Antibody variants against a phage ABA sandwich domain protein

The target is a phage ABA sandwich domain-containing protein from Pseudomonadota: MDDRELLELAAKAAGIVVQWKEDGRSFQVVRGLPFTWNPLTDDGDALRLAAGLCLNVLSSEACVVVEDEKGVECIEYFYGPEDYTSGWRRAIVRAAAAIGRAM

The starting antibody Fv, numbered sequentially along each chain, is: VH: QVQLVQSGAEVKKPGASVKVSCKASGYTFTDYHMHWVRQAPGQGLEWMGYIRPDDGGTGYHQNFKDRVTMTRDTSISTAYMELSRLRSDDTAVYYCARGLKPTKESPILAIWGQGTTVTVSS VL: DIVMSQSPSSLSASVGDRVTITCKSSQSLYDFLLKKNFLAWYQQKPGKSPKLLIYWASTRESGVPDRFSGSGSGTDFTLTISSLQPEDFATYYCQQHYSFITFGQGTKLEIK

Here is the predicted structure of the unmutated complex.
């Protein structure tokens, strides 16, 4: 599943209508104003996504596990400390996308 | 019949670069990380790094970080490893290897290519 | 890097023997979230690519004969071949994937 499909499904789960620029940037419109929205690259967007969906985020040195109460579970493995935040964002987006796919 | 087929043997001089290809078949290429491991003659296995074929993200071992580039072309299900500024101690067999299950499970190297011998000599 | 130390470096044994190879890591490979040890065992025959035998310390890969077993937890791990066969002549590697990936230096098994 490519990043665009992940973001569209994650947005669906969150009740967000995501829009795309030709250069591949993604944003949402809130009360008529466009805001950049990309939880794969933005920590705040990822945190708000996880919180809005009540996702559990559990981490060790080796992996992060993101899950919900209905059995969605996504795991990202780390290959070192530099992977932690990008791994968290990706696991959150993948879990949200799984929720959106099931809707 | 999951299969990884690598490009042929290479002979290089010190200072040159080498680019090894790894063509995947029998599975969805973008669902699995691709790893690169090398083995010097008579020696053990040394992990070099990995690429995520879906987004092109990479992670490199510190010993190779400033000399290795891993890329892929999803349209032909092929991963690439390029090693620059070659030295004689880079003489080795280079393997690509795929994870056991889709990326969510573990970096366990279940499927291996046949290996590509790279010889670096002056 | 997590250092993986294998013992012995080489051994010779007869068909039918029980063979034990050990692997020790410089830090624990146990992950408390997944309740698994991030250790795998590989077999490599001369001129061939490595073949996965065991993962998560004790889970046998599909198609691997049941004479191969893995055990251990934390920092100490063991590969056992319960009744050695002629086709088991190979070098065996342990591998951790808890932090990056590192391999043990290998154990060469020769059949008498």
């Amino acid at each position: 599943m490519d990043d665009r499909e992940l973001l569209e499904l994650a947005a669906k789960a969150a009740g967000i209508v995501v829009q795309w620029k030709e250069d591949g940037r993604s944003f949402q419109v809130v009360r008529g104003l466009p805001f950049t929205w990309n939880p794969l690259t933005d920590d705040g967007d990822a945190l708000r996504l996880a919180a809005g969906l009540c996702l559990n985020v559990l981490s060790s040195e080796a992996c992060v596990v993101v899950e919900d109460e209905k059995g969605v579970e996504c795991i990202e493995y780390f290959y070192g400390p530099e992977d932690y935040t990008s791994g968290w964002r990706r696991a959150i987006v993948r879990a949200a996308a799984a929720i959106g796919r099931a809707m | 019949q999951v299969q990884l087929v690598q490009s042929g043997a290479e002979v290089k001089k010190p200072g040159a670069s080498v680019k090894v290809s790894c063509k995947a078949s029998g599975y969805t290429f973008t669902d699995y990380h691709m790893h690169w491991v090398r083995q010097a003659p008579g020696q053990g296995l040394e992990w070099m790094g990995y690429i995520r074929p879906d987004d092109g993200g990479t992670g490199y071992h510190q010993n190779f970080k400033d000399r290795v580039t891993m890329t892929r072309d999803t349209s032909i299900s092929t991963a690439y490893m390029e090693l620059s500024r070659l030295r004689s101690d880079d003489t080795a067999v280079y393997y690509c290897a795929r994870g056991l299950k889709p990326t969510k499970e573990s970096p366990i190297l279940a499927i291996w290519g046949q290996g590509t011998t790279v010889t670096v000599s002056s | 890097d997590i250092v993986m130390s294998q013992s012995p470096s080489s051994l010779s044994a007869s068909v039918g023997d029980r063979v034990t190879i050990t692997c020790k890591s410089s830090q624990s490979l146990y992950d408390f979230l997944l309740k698994k040890n991030f250790l795998a065992w590989y077999q490599q025959k001369p001129g061939k690519s490595p073949k996965l035998l065991i993962y998560w310390a004790s889970t046998r890969e599909s198609g691997v004969p049941d004479r191969f077993s893995g055990s251990g937890s934390g920092t100490d791990f063991t590969l056992t071949i319960s009744s050695l066969q002629p086709e088991d002549f190979a070098t065996y590697y342990c591998q951790q994937h808890y932090s990056f990936i590192t391999f043990g230096q290998g154990t060469k098994l020769e059949i008498k």

All structures and effects on binding described here come from computer prediction, not from laboratory measurement.

What does light-chain Tyr98Asp, in CDR-L3, do to the starting design? Computed binding goes down. Tyrosine rests against target Glu61 and Ala62, whereas the mutant cannot be placed reliably on the target. Aspartate probably sacrifices that packing and brings a negative charge near the glutamate.

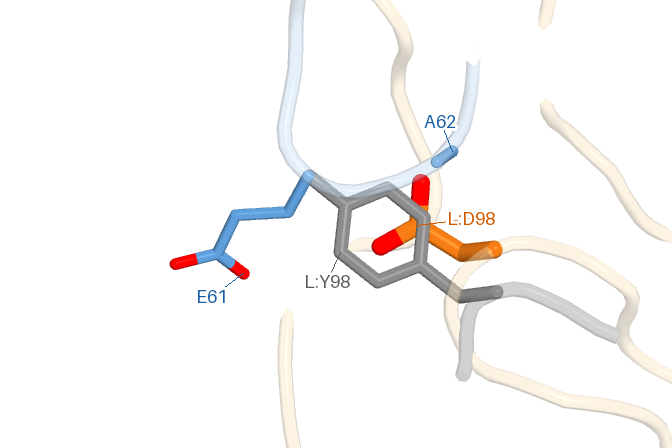
Light-chain Tyr98Asp beside target Glu61 and Ala62, with the old side chain gray, the new one orange and target residues blue. Only one of the repeated predictions is pictured each time, with dashes for its possible hydrogen bonds; the text counts only contacts that most of the models share.

How does light-chain Phe100Tyr, in the same loop, fare? Computed binding goes up sharply, making this the best design so far and the basis for the next round. Tyrosine keeps phenylalanine's contacts with target Tyr79 and Gly80, reaches Pro81 and Glu82, and hydrogen-bonds to Glu82. Its backbone also bonds to that of target Tyr79. The added hydroxyl likely helps secure this edge of the site, outweighing a lost salt bridge between heavy-chain Asp55 and target Arg90.

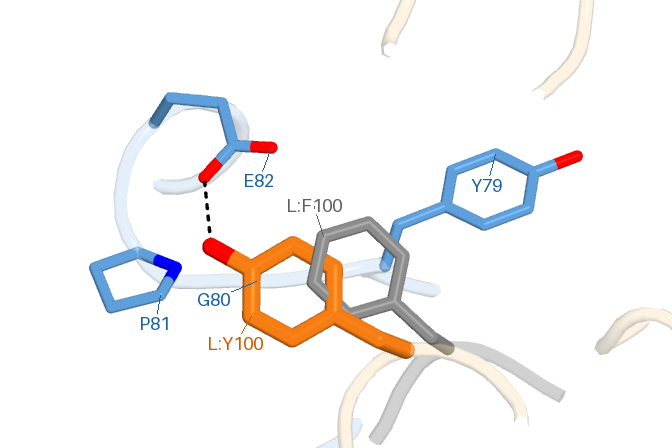
Light-chain Phe100Tyr with target Tyr79, Gly80, Pro81 and Glu82.

What follows from heavy-chain Thr103Pro, in CDR-H3? Computed binding goes down. Threonine has no consistent contact here, and proline only grazes target Ile75 and Arg94. Changes elsewhere are mixed, so the contacts give no clear explanation, though proline may restrict the loop's shape.

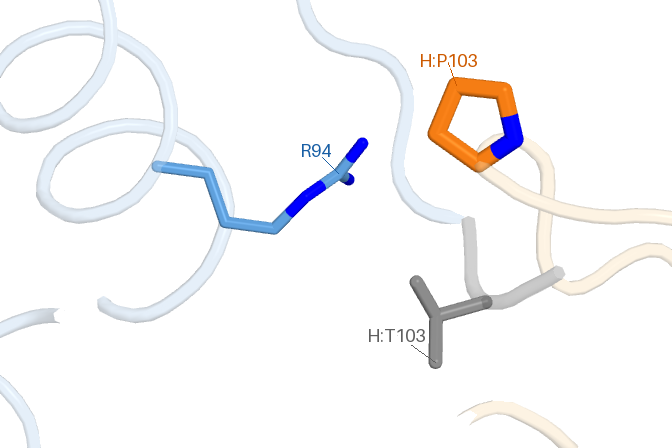
Heavy-chain Thr103Pro near target Arg94, with the old binder overlaid on the new pose.

What if heavy-chain Tyr50Thr, in CDR-H2, accompanies light-chain Leu34Lys, in CDR-L1? Computed binding goes down steeply. Threonine still meets target Tyr79, but lysine trades leucine's contacts with target Cys63 and Tyr77 for Ile75. The antibody shifts, and heavy-chain His35 and light-chain Tyr100 lose their hydrogen bonds to target Tyr79. A charge may suit this largely nonpolar strand surface poorly, although neither mutation is tested alone.

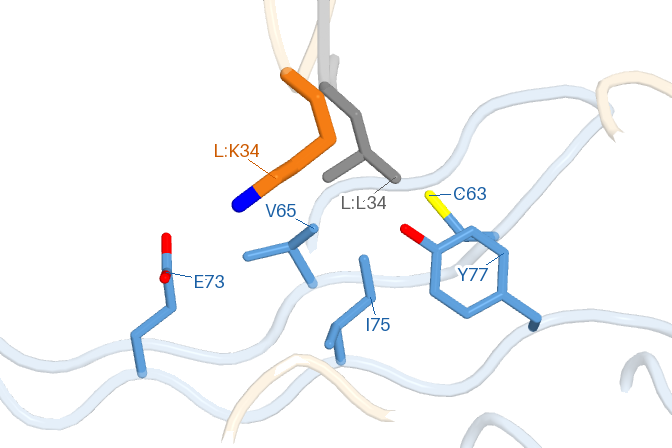
Light-chain Leu34Lys with target Cys63, Val65, Glu73, Ile75 and Tyr77.

How do heavy-chain Lys104Leu, in CDR-H3, and light-chain Gln27Tyr, in CDR-L1, perform together? Computed binding goes up, and both are carried forward. The old side chains only brush the target. Leucine now packs against target Ile75 and removes a positive charge near Arg94, while tyrosine lies against target Glu61 and hydrogen-bonds to it. Either mutation, or both, could account for the gain.

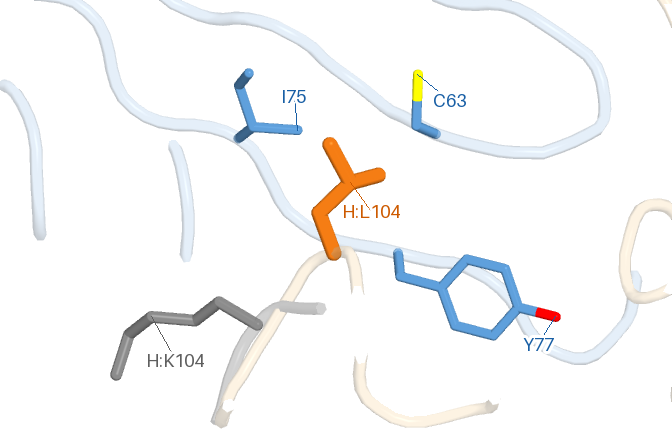
Heavy-chain Lys104Leu with target Cys63, Ile75 and Tyr77, the old binder overlaid on the new pose.

What happens with heavy-chain Leu104Gln? Computed binding stays about level, so leucine remains. Glutamine leans on target Arg94 instead of Ile75, suggesting that this position can use either a polar or a nonpolar neighbor.

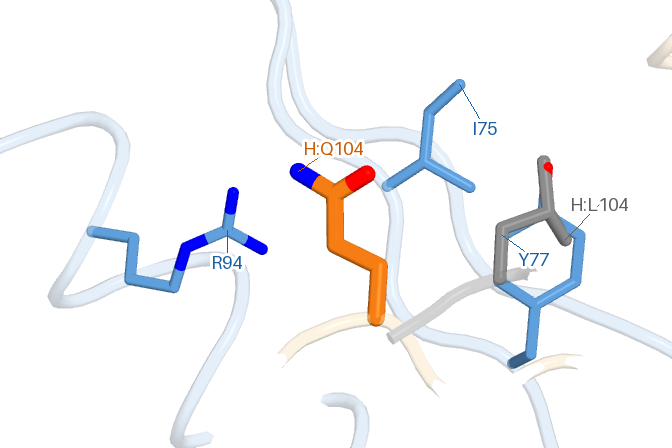
Heavy-chain Leu104Gln with target Ile75, Tyr77 and Arg94, the old binder overlaid on the new pose.

What comes of pairing heavy-chain Asp31Ile, in CDR-H1, with light-chain Ser99Trp, in CDR-L3? The pair sends computed binding down. Heavy-chain position 31 has no lasting contact in either form. Tryptophan reaches target Pro81, where serine only skimmed Tyr79, but heavy-chain Leu104 leaves target Ile75 and light-chain His97 loses its backbone hydrogen bond to target Tyr77. The added bulk may unsettle its neighbors, though the two mutations cannot be separated.

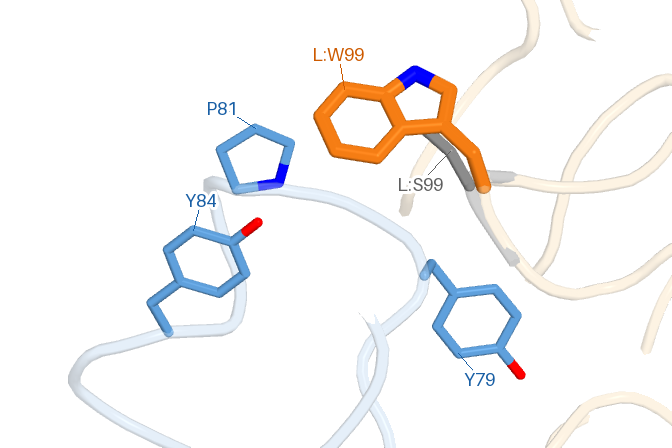
Light-chain Ser99Trp with target Tyr79, Pro81 and Tyr84.

And heavy-chain Pro107Arg, in CDR-H3, with light-chain Asp31Tyr, in CDR-L1? Computed binding goes far down. Proline's packing against target Tyr77 and aspartate's hydrogen bond to target Ser60 disappear, and the antibody docks differently. Arginine meets target Tyr79 and forms salt bridges with Glu82 and Asp83, while tyrosine lies against target Pro81 and Tyr84. These attractive-looking contacts apparently cannot replace the earlier arrangement.

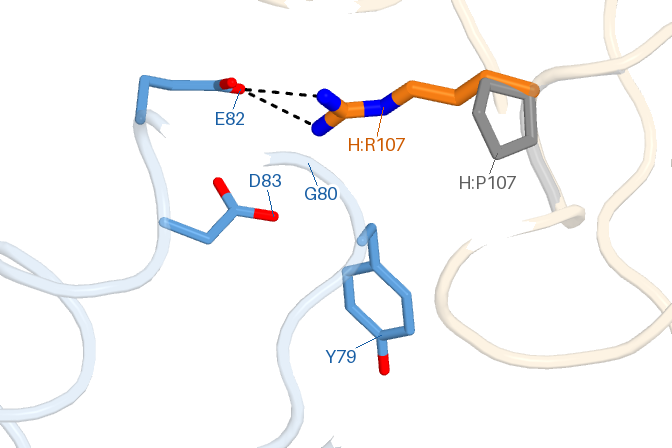
Heavy-chain Pro107Arg with target Tyr79, Gly80, Glu82 and Asp83, the old binder overlaid on the new pose.

What does light-chain His97Trp do in CDR-L3? Computed binding goes up, and the mutation joins the best design so far. Tryptophan preserves the backbone hydrogen bond to target Tyr77 and adds packing against that residue. Heavy-chain Leu104 also gains target Cys63, and heavy-chain Pro107 gains target Tyr79. The larger ring plausibly fills space and supports the adjacent CDR-H3.

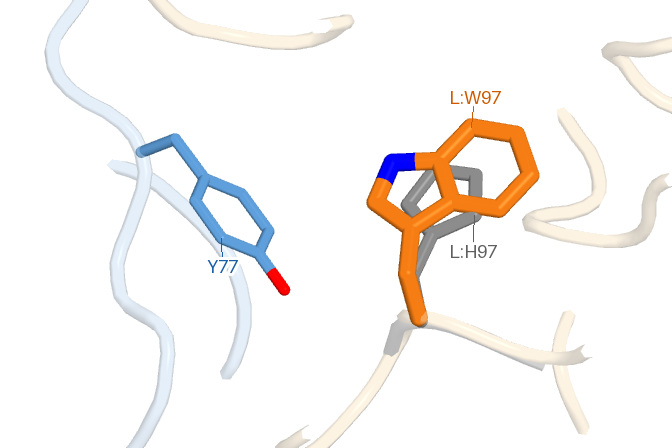
Light-chain His97Trp beside target Tyr77.

How does the design respond to heavy-chain His35Tyr, in CDR-H1, plus heavy-chain Thr103Ile? Computed binding goes down by a wide margin. Tyrosine, like histidine, touches and hydrogen-bonds to target Tyr79, and isoleucine stays at the fringe of the interface. The cost may be indirect: heavy-chain Leu104 loses target Cys63, while target Tyr77 loses its packing with heavy-chain Pro107 and its backbone hydrogen bond from light-chain Trp97. Neither mutation can be singled out.

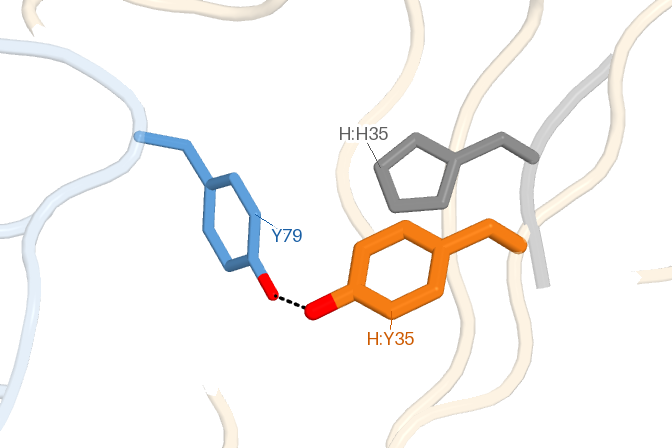
Heavy-chain His35Tyr beside target Tyr79.

What about heavy-chain Thr103Ser alone? Computed binding goes down sharply. Threonine only grazes target Ile75, Tyr77 and Arg94, and serine holds no stable contact, so direct interactions hardly explain so large a drop. The same neighboring contacts vanish as in the previous round, suggesting that threonine helps shape CDR-H3.

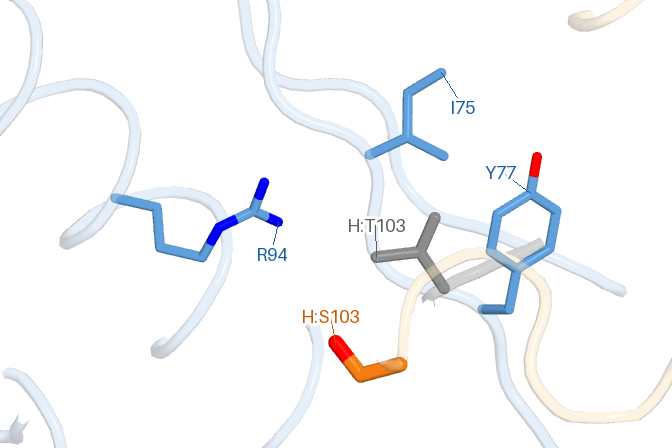
Heavy-chain Thr103Ser with target Ile75, Tyr77 and Arg94.

Where does light-chain Leu33Phe, in CDR-L1, lead? It takes computed binding down. Leucine sits against target Leu58, Ser59, Ser60 and Val65, and phenylalanine exchanges the Ser59 contact for Cys63. Both side chains are hydrophobic, so the larger, flat ring probably fits these strands less well.

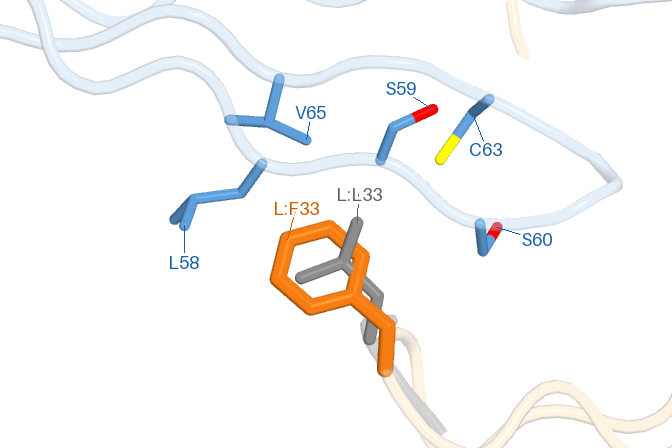
Light-chain Leu33Phe with target Leu58, Ser59, Ser60, Cys63 and Val65.

What is the effect of heavy-chain Ser106Arg, in CDR-H3, with light-chain Phe32Tyr, in CDR-L1? Computed binding goes down. Where serine only brushed target Tyr79, arginine stretches along Tyr77, Phe78 and Tyr79 and hydrogen-bonds to the Phe78 backbone. However, heavy-chain Leu104 loses target Cys63 and Ile75, and the new tyrosine gives up phenylalanine's faint contact with target Ser59 and Ser60. For this pair, the losses seem to outweigh the gains.

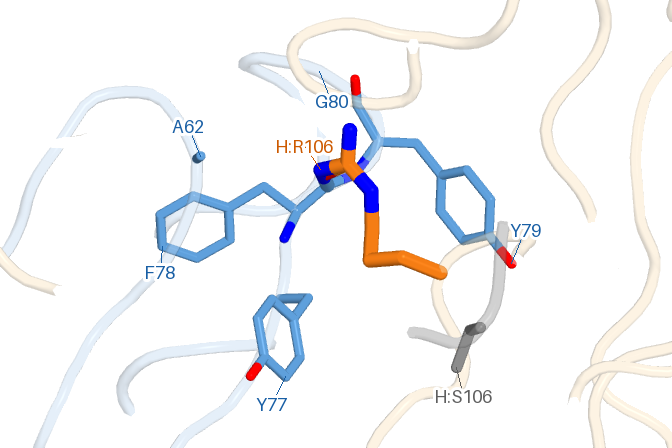
Heavy-chain Ser106Arg with target Ala62, Tyr77, Phe78, Tyr79 and Gly80.

How does light-chain Trp97Val compare with the best design so far? Computed binding goes down greatly. Valine keeps neither the packing nor the backbone hydrogen bond with target Tyr77, and heavy-chain Leu104 comes away from target Cys63 and Ile75. This supports the idea that a large ring here braces the surrounding interface.

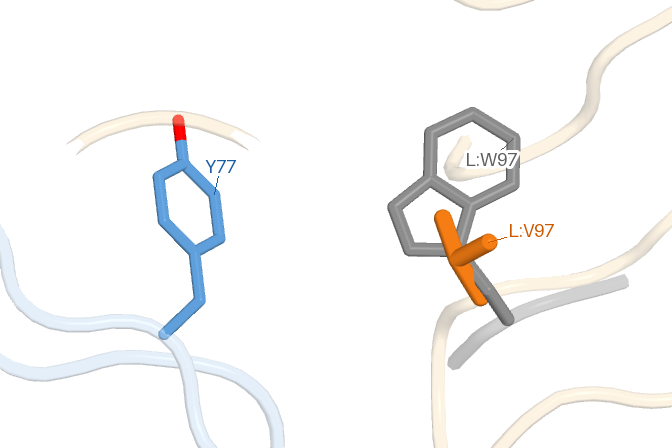
Light-chain Trp97Val beside target Tyr77.

What does light-chain Tyr100Pro bring? Computed binding goes down. Proline merely skims target Tyr77 and Tyr79, giving up tyrosine's packing along Tyr79, Gly80 and Glu82. It has neither a hydroxyl nor a backbone NH, which may explain why the hydrogen bonds to target Glu82 and Tyr79 go too.

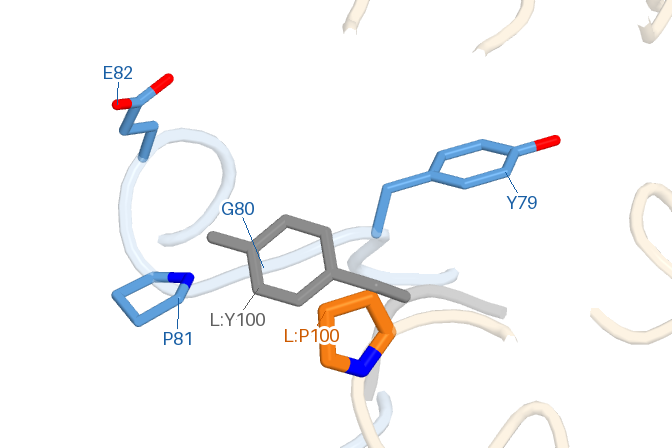
Light-chain Tyr100Pro with target Tyr79, Gly80, Pro81 and Glu82.

What happens when heavy-chain Leu104Gly is combined with light-chain Leu33Ile? Together they drive computed binding far down. Isoleucine keeps the same target neighbors, but glycine has no side chain to press against target Cys63 and Ile75. Hydrogen bonds from heavy-chain His35 to target Tyr79 and from light-chain Trp97 to target Tyr77 also disappear. A looser CDR-H3 is a plausible cause, though isoleucine may contribute.

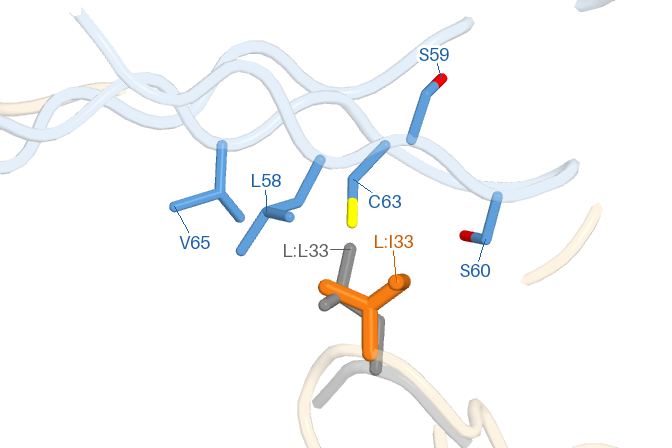
Light-chain Leu33Ile with target Leu58, Ser59, Ser60, Cys63 and Val65.

How does light-chain Tyr27Lys fare? Computed binding is essentially unchanged, and tyrosine is kept. A salt bridge to target Glu61 replaces tyrosine's hydrogen bond and packing there, apparently an even trade.

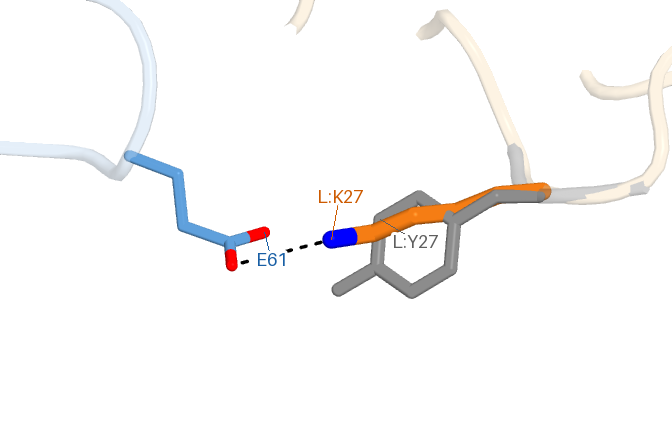
Light-chain Tyr27Lys beside target Glu61.

The best design overall carries heavy-chain Lys104Leu and light-chain Gln27Tyr, His97Trp and Phe100Tyr. Its computed binding is far above that of the start, and its interface is predicted with confidence. Its sequence is: VH: QVQLVQSGAEVKKPGASVKVSCKASGYTFTDYHMHWVRQAPGQGLEWMGYIRPDDGGTGYHQNFKDRVTMTRDTSISTAYMELSRLRSDDTAVYYCARGLKPTLESPILAIWGQGTTVTVSS VL: DIVMSQSPSSLSASVGDRVTITCKSSYSLYDFLLKKNFLAWYQQKPGKSPKLLIYWASTRESGVPDRFSGSGSGTDFTLTISSLQPEDFATYYCQQWYSYITFGQGTKLEIK

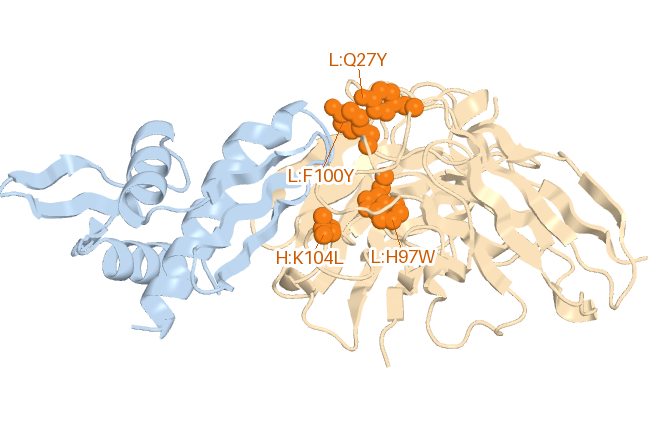
The whole final complex, with the target pale blue, the binder pale orange and side chains that differ from the start as orange spheres.

The predictions favor a binder that surrounds target Tyr77 and Tyr79 with rings. Heavy-chain His33, His35, Trp47 and Tyr50 gather around target Tyr79, light-chain Phe38 and Trp97 meet target Tyr77, and heavy-chain Pro107 touches both. The clearest preferences are tryptophan at light-chain 97 and tyrosine at light-chain 100, where it can hydrogen-bond to target Glu82.

Around this core, the predictions favor leucine at light-chain 33 against the target's strands, tyrosine at light-chain 98, and a partner for target Glu61, either tyrosine or lysine, at light-chain 27. Heavy-chain 104 accepts leucine or glutamine, while heavy-chain 103 does best as threonine despite its scant contact. They argue against an acidic side chain beside target Glu61, a small one at light-chain 97, and proline at light-chain 100. Less certainly, because the evidence comes from paired mutations, they disfavor lysine at light-chain 34, glycine at heavy-chain 104, and bulky replacements that gain contacts while displacing those already in place.